Side-chain replacements in a minibinder against a bacterial cupin

An exposed phenylalanine lies among valines on the strands of the target, a bacterial quercetin dioxygenase-like cupin family protein, beside loops rich in histidine. The binder is a helical miniprotein of 92 residues. The structures and all effects on binding are a model's predictions, plausible but unmeasured.

Target sequence: MEAHNYDWQSVPREQVNETFVRQLITGGGVMLARLELKVGCVVPVHSHHNEQVSTVLSGRIKFFLGERELILGPGETLVIPPHVSHGAEVLEDFVGFDIFNPPREDWINGSDAYLRK

Starting binder: MTPEELAEEFLEEMKAAEDFSDLVRIMFRYALRFLDYALENGYVVDIDDKQDPFLVRFFDIQMNAIEEYYATGSPQKGGELFAKQMLELFNQ

Modelled complex:
């Protein structure tokens, strides 16, 4: 078992759709995703078994969590427990991170069709 | 609540929608309720199977409503399409 270091400049950039770029670093138990999302990007309502931690470096993003709505700006973090349904709307060009435990297999194998429209 | 009752309630709330943000906010709130119904009633067995045909269509319906808004400028037309396609989904 060996530690690996990464430089985001060397991690492949995936254009998921016109407004959504991601870069993925996947360990054995955790996925770290760096996201670049343009204003107007919408993630439709979905859920997954992975616990999600979303943190904002720049921009603004609105999360929809059932009857609750939450706007995050720089330096703010949201923990979404497993199976909690959520959607999102990007309000200002966004850079941030998502952390998933366990890793999102649908993001690794490309079976995430719900994001590619 | 049944999918028909959810759709009726959604369309009533959509009457006050004025813009894109209103469409997304109201539609996403009801999309969650439709998804809860689907899980409770066996339409979806594995929520993590993102290639499940029901889930693929469920996601498409949300994005179709957004595309309808962009084509027409109308949150109401987006909402009408969402409700119609959700009812079609649950009646398949």
């Amino acid at each position: 078992m060996e530690a690996h270091n990464y430089d985001w400049q060397s991690v492949p950039r995936e254009q998921v759709n016109e407004t959504f770029v991601r870069q993925l670093i996947t360990g054995g138990g955790v996925m770290l995703a760096r996201l670049e999302l343009k204003v107007g990007c919408v993630v439709p309502v979905h859920s997954h078994h992975n616990e999600q931690v979303s943190t904002v470096l720049s921009g603004r993003i609105k999360f929809f969590l059932g009857e609750r709505e939450l706007i995050l700006g720089p330096g703010e973090t949201l923990v979404i427990p497993p199976h909690v349904s959520h959607g999102a709307e990007v309000l200002e060009d966004f850079v941030g991170f998502d952390i998933f435990n366990p890793p999102r297999e649908d993001w690794i194998n490309g079976s995430d069709a719900y994001l590619r429209k | 609540m049944t999918p028909e009752e959810l759709a009726e309630e959604f369309l009533e709330e959509m009457k006050a929608a004025e813009d894109f943000s209103d469409l997304v906010r109201i539609m996403f709130r009801y999309a969650l309720r439709f998804l809860d119904y689907a899980l409770e009633n066996g339409y979806v067995v594995d929520i993590d199977d993102k290639q499940d045909p029901f889930l693929v269509r469920f996601f498409d319906i949300q994005m179709n409503a957004i595309e309808e808004y962009y084509a027409t400028g109308s949150p109401q037309k987006g909402g009408e399409l969402f409700a119609k396609q959700m009812l079609e989904l649950f009646n398949q």

Step 1. Q: Binder Arg25, in helix 2, lies against target Phe64 and Glu69. What does p.Arg25Ile do? A: It is expected to reduce affinity greatly, and the starting design stays. No reliable pose emerges, but a short, uncharged side chain may suit the area around Glu69 poorly.

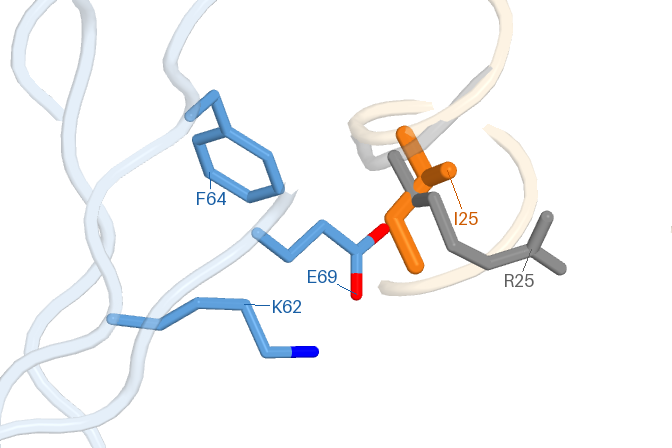
Binder p.Arg25Ile, with the old side chain gray, the new one orange and target Lys62, Phe64 and Glu69 blue. Throughout, dashed lines are the polar contacts of just the one model drawn; only those that persist from model to model count as bonds in the text.

Step 2. Q: Binder loop residue Gln51 touches target Ser111. How does p.Gln51Thr fare? A: Predicted affinity is about the same, and Gln51 stays. Threonine also reaches Ser111, so a shorter polar side chain seems sufficient.

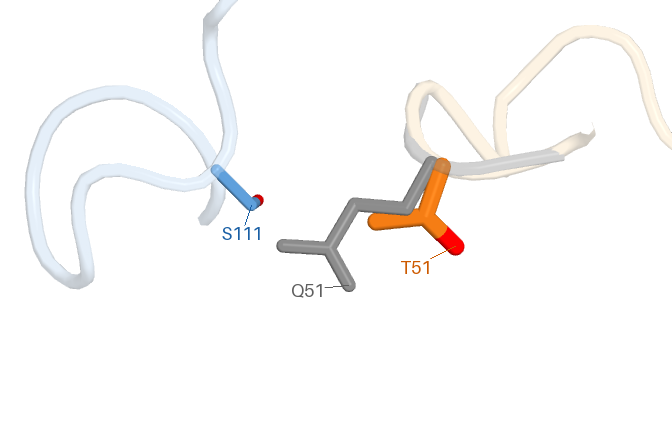
Binder p.Gln51Thr beside target Ser111.

Step 3. Q: In binder helix 2, Val24 rests on target Phe64. What follows from p.Val24Ala? A: Little changes in silico, and Val24 remains. Alanine still meets Phe64, and although neighboring contacts shift, valine's extra bulk appears dispensable.

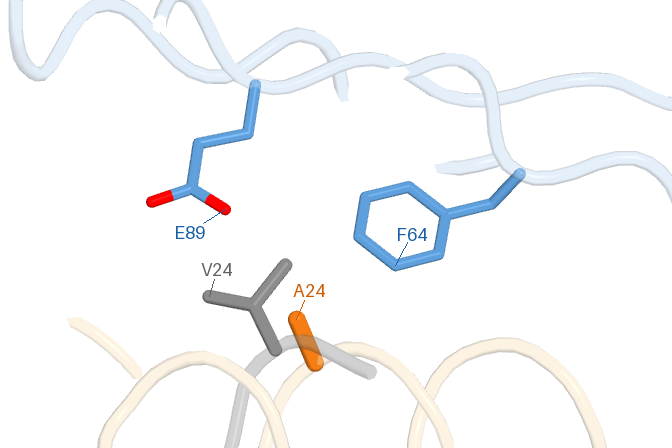
Binder p.Val24Ala with target Phe64 and Glu89.

Step 4. Q: Binder loop residue Asp48 touches target His48 and hydrogen-bonds to the side chain and backbone of His49. What about p.Asp48Asn? A: The variant is expected to be a weaker binder and is set aside. Its placement is uncertain. Asparagine keeps the shape but lacks the negative charge, which may matter beside these histidines.

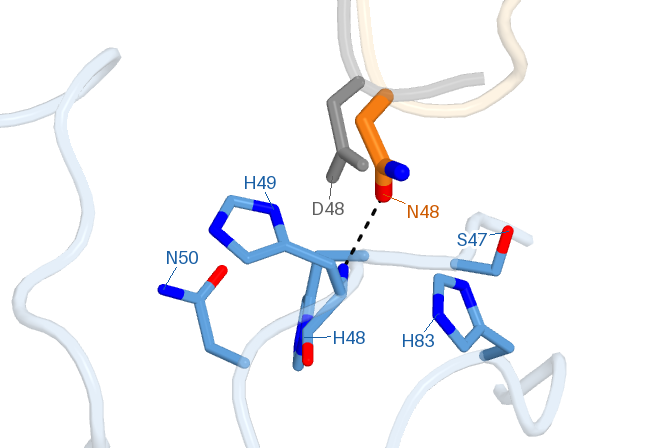
Binder p.Asp48Asn near target Ser47, His48, His49 and His83.

Step 5. Q: Binder Arg29, in helix 2, only grazes target Gly66 and Glu67. What is the effect of p.Arg29Asn? A: It outperforms the starting design in silico and is carried forward. Asparagine merely brushes target Gly66 and Glu69, so the contacts do not explain the gain.

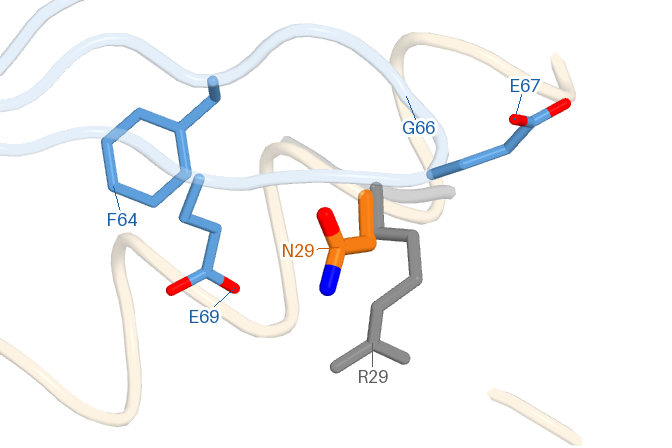
Binder p.Arg29Asn near target Gly66, Glu67 and Glu69.

Step 6. Q: Phe20 of binder helix 2 covers target Val42 and Glu89. How does p.Phe20Leu compare? A: It underperforms the best design so far in silico, so Phe20 stays. Leucine makes only glancing contact with target Gly40 and Glu89, probably because it cannot span the surface that the ring covers.

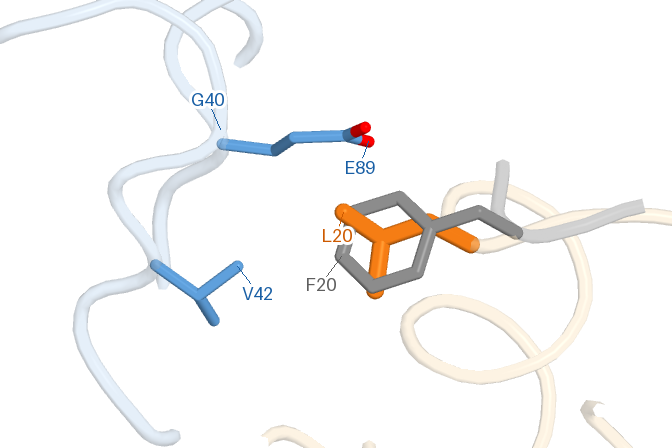
Binder p.Phe20Leu with target Gly40, Val42 and Glu89.

Step 7. Q: Binder Leu35, in helix 2, lightly touches target Val45, His46, Ser47 and Ser85. What comes of p.Leu35Asn? A: The replacement is expected to reduce affinity and is dropped. Asparagine skims only Ser85, and binder Phe58 loses its contact with target Val45. Leucine may support the nonpolar packing around it.

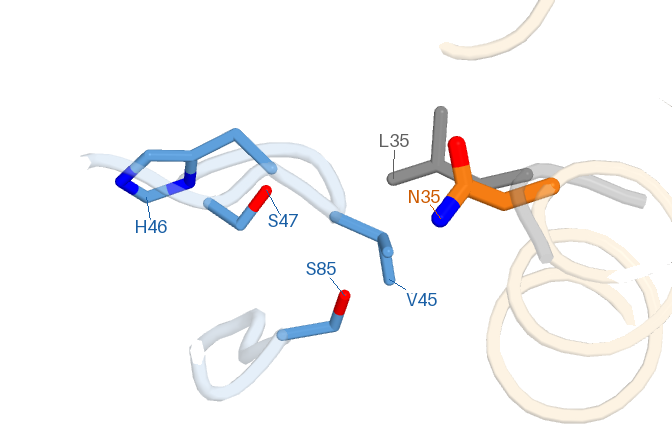
Binder p.Leu35Asn near target Val45, His46, Ser47 and Ser85.

Step 8. Q: Binder loop residue Ile47 leans on target Ser47. What happens with p.Ile47Asn? A: Expected affinity holds roughly level, and Ile47 is retained. Asparagine hydrogen-bonds to the side chain and backbone of Ser47, but the binder loses contacts with target Val42 and Glu89, perhaps cancelling any benefit.

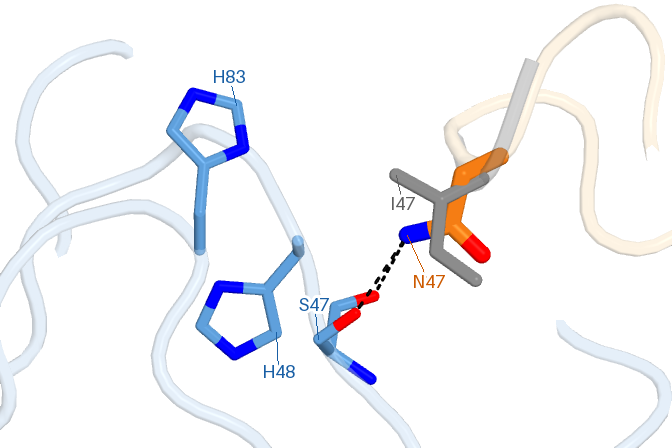
Binder p.Ile47Asn beside target Ser47, His48 and His83.

Step 9. Q: In binder helix 3, Phe58 sits against target Val45. What does p.Phe58Arg bring? A: This variant is expected to be a far weaker binder, and Phe58 stays. The model cannot place it with confidence. A charged group probably fits badly where the ring meets a nonpolar valine.

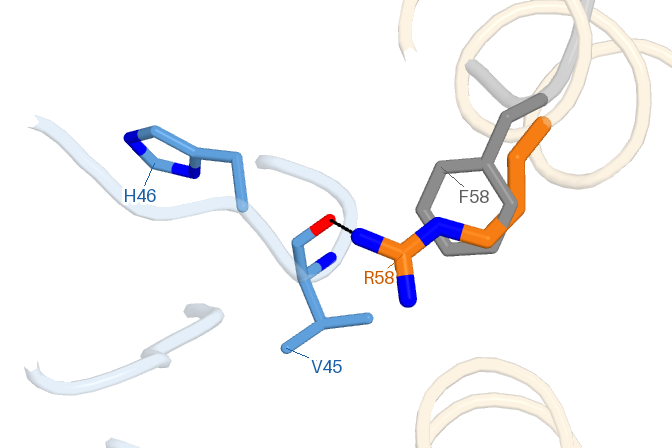
Binder p.Phe58Arg with target Val45 and His46.

Step 10. Q: Binder loop residue Lys50 touches target Asp106 and Tyr114 and hydrogen-bonds to the Ser47 backbone. How does p.Lys50Leu do? A: It is expected to enhance affinity and is kept. Leucine retains only the Tyr114 contact, while the loop's hydrogen bonds rearrange. The binder's Ile47 backbone bonds to target Ser47, and binder Asp48 trades its bonds with target His49 for bonds to Ser47 and the His48 backbone. Either this network or a nonpolar partner for the tyrosine ring could account for the gain.

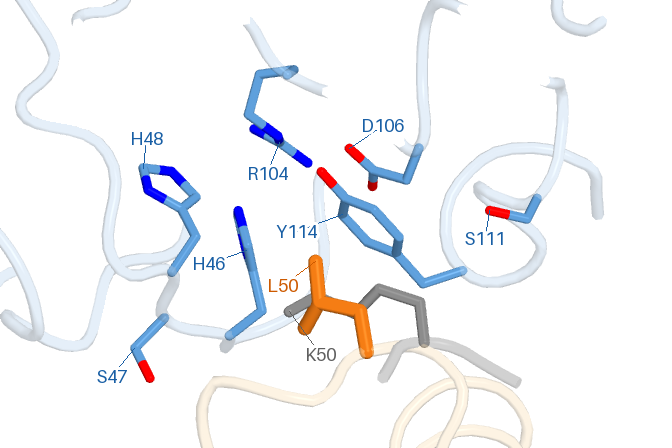
Binder p.Lys50Leu among target Ser47, His48, Asp106 and Tyr114.

Step 11. Q: Binder Leu32, in helix 2, contacts target Val45 and Gly66. What about p.Leu32Phe? A: It outperforms the best design so far by a wide margin in silico and is carried forward. The ring keeps both contacts and adds target Phe64, Leu65, Ser85 and His86, apparently filling a hollow that leucine only partly occupies.

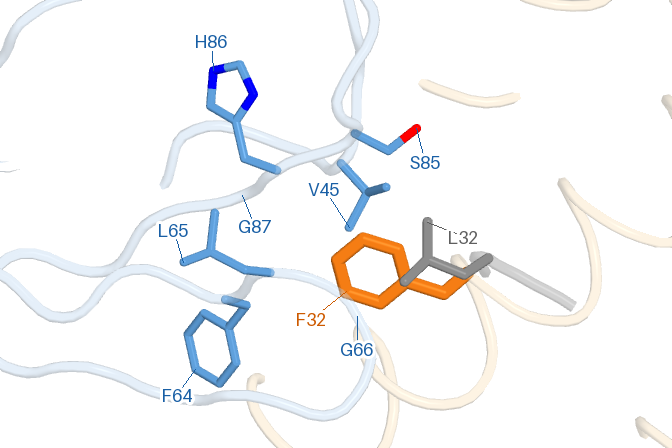
Binder p.Leu32Phe among target Val45, Phe64, Leu65, Gly66, Ser85 and His86.

Step 12. Q: Binder Phe32 now lies between target Val45, Phe64, Ser85 and their neighbors. What does p.Phe32Tyr do? A: A weaker binder is expected, so Phe32 remains. Tyrosine hydrogen-bonds to the backbone of target Phe64, Gly66, Ser85 and His86 but loses the close packing with Phe64 and His86. Those bonds may not repay the cost of stripping water from its hydroxyl and fitting it in.

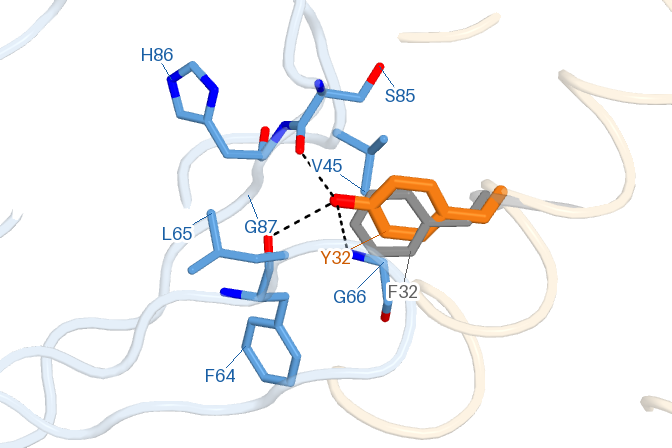
Binder p.Phe32Tyr among target Val45, Phe64, Gly66, Ser85 and His86.

Step 13. Q: Binder Arg25 still meets target Phe64 and Glu69. How does p.Arg25Ile fare in the best design so far? A: Again it underperforms severely in silico, and Arg25 stays. This time isoleucine can be placed, touching Phe64 but not Glu69. Arginine's length and positive charge probably suit this acidic edge better.

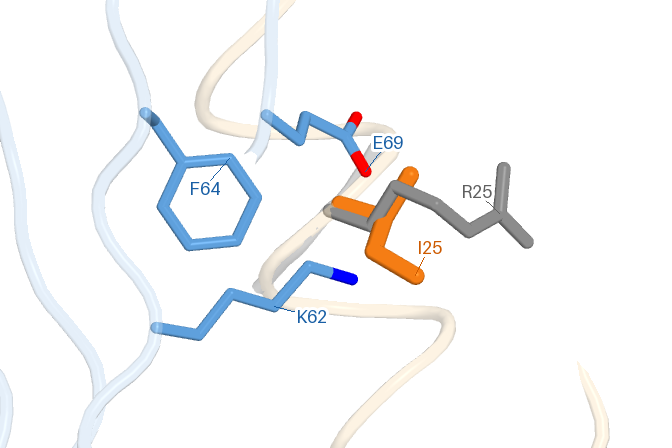
Binder p.Arg25Ile with target Lys62, Phe64 and Glu69.

Step 14. Q: Ile66 of binder helix 3 rests on target Val42. What follows from p.Ile66Val? A: The result is expected to be a stronger binder and becomes the best design so far. Valine keeps the Val42 contact, and binder Phe28 now reaches target Ala88. The smaller side chain may let the helices settle closer to the target.

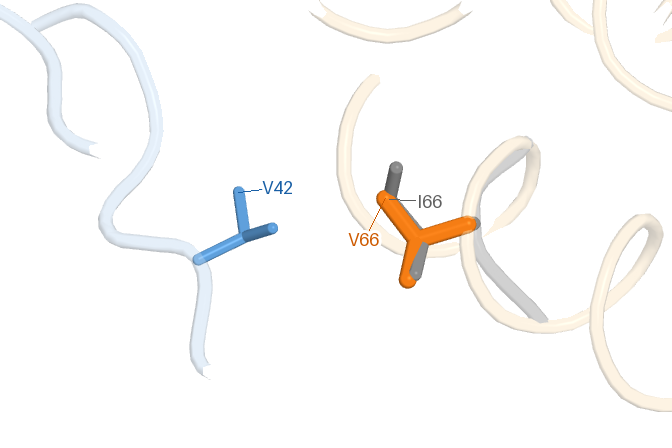
Binder p.Ile66Val beside target Val42.

Step 15. Q: Binder Met63, in helix 3, stretches across target Val42, Pro44 and Lys117. What is the effect of p.Met63Val? A: It is expected to reduce affinity and is not kept. Valine touches Pro44 and Lys117 but misses Val42, suggesting that methionine's flexible reach is useful here.

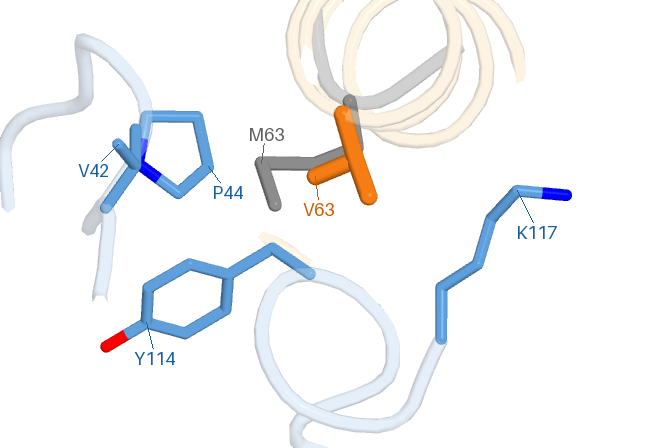
Binder p.Met63Val with target Val42, Pro44 and Lys117.

Step 16. Q: Binder Phe28, in helix 2, contacts target Val42, Pro44, Val45, Phe64, Gly87 and Ala88. How does p.Phe28Leu compare? A: The two designs perform about equally in silico, and Phe28 stays. Leucine keeps Val45, Phe64 and Gly87. Binder Val24 now meets target Val42, and binder Asn29 hydrogen-bonds to target Glu69 as Arg25 leaves it, so neighbors may compensate for the missing ring.

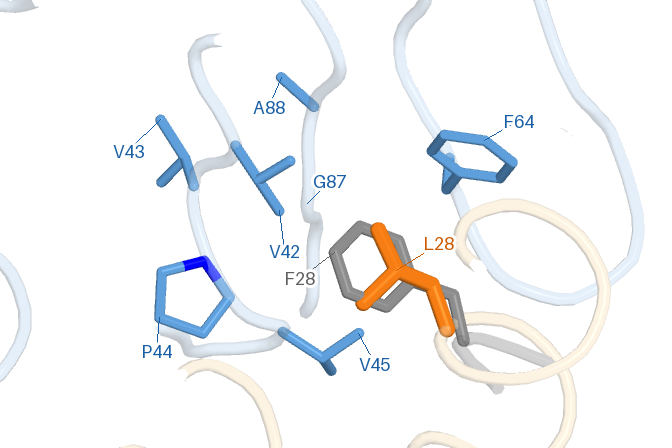
Binder p.Phe28Leu among target Val42, Pro44, Val45, Phe64, Gly87 and Ala88.

Step 17. Q: Binder loop residue Asp48 now hydrogen-bonds to target Ser47, His83 and the His48 backbone. What happens with p.Asp48Tyr? A: It underperforms in silico and is set aside. Tyrosine touches the same residues without those bonds, and binder Ile47 and Gln51 lose their hydrogen bonds to the target. Together with the asparagine result, this suggests a preference for a small, negatively charged side chain.

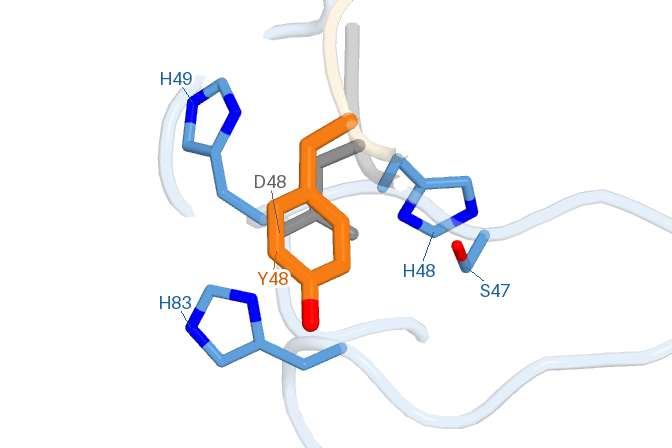
Binder p.Asp48Tyr near target Ser47, His48, His49 and His83.

The best design overall carries p.Arg29Asn/p.Leu32Phe/p.Lys50Leu/p.Ile66Val. It is expected to be a far stronger binder than the start, and its interface is modelled with confidence.

Final binder: MTPEELAEEFLEEMKAAEDFSDLVRIMFNYAFRFLDYALENGYVVDIDDLQDPFLVRFFDIQMNAVEEYYATGSPQKGGELFAKQMLELFNQ

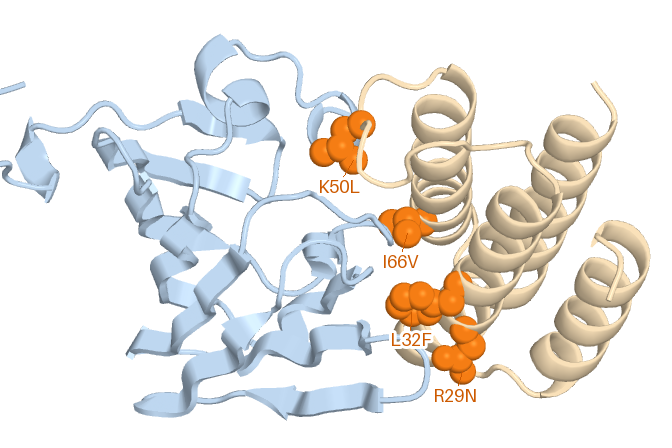
The final complex, with the target pale blue, the binder pale orange and side chains that differ from the start as orange spheres.

The predictions favor a binder that covers target Val42, Pro44, Val45 and Phe64 with a largely nonpolar face. On the binder, that means phenylalanine at position 32, the source of the largest gain, and at 20 and 58, supported by leucine at 35, methionine at 63 and a compact valine at 66. At the edge, they favor arginine at 25 and asparagine over arginine at 29. In the binder's loop, they favor aspartate at 48 toward the target's Ser47 and histidines, and leucine at 50 against target Tyr114. Binder positions 24, 28, 47 and 51 tolerate the replacements tried.

The predictions argue against isoleucine at 25 and arginine at 58 above all. They also disfavor the smaller side chains tried at 20 and 63, a polar group at 32 or 35, and loss of the carboxylate at 48. Extra hydrogen bonds alone are no assurance of higher predicted affinity.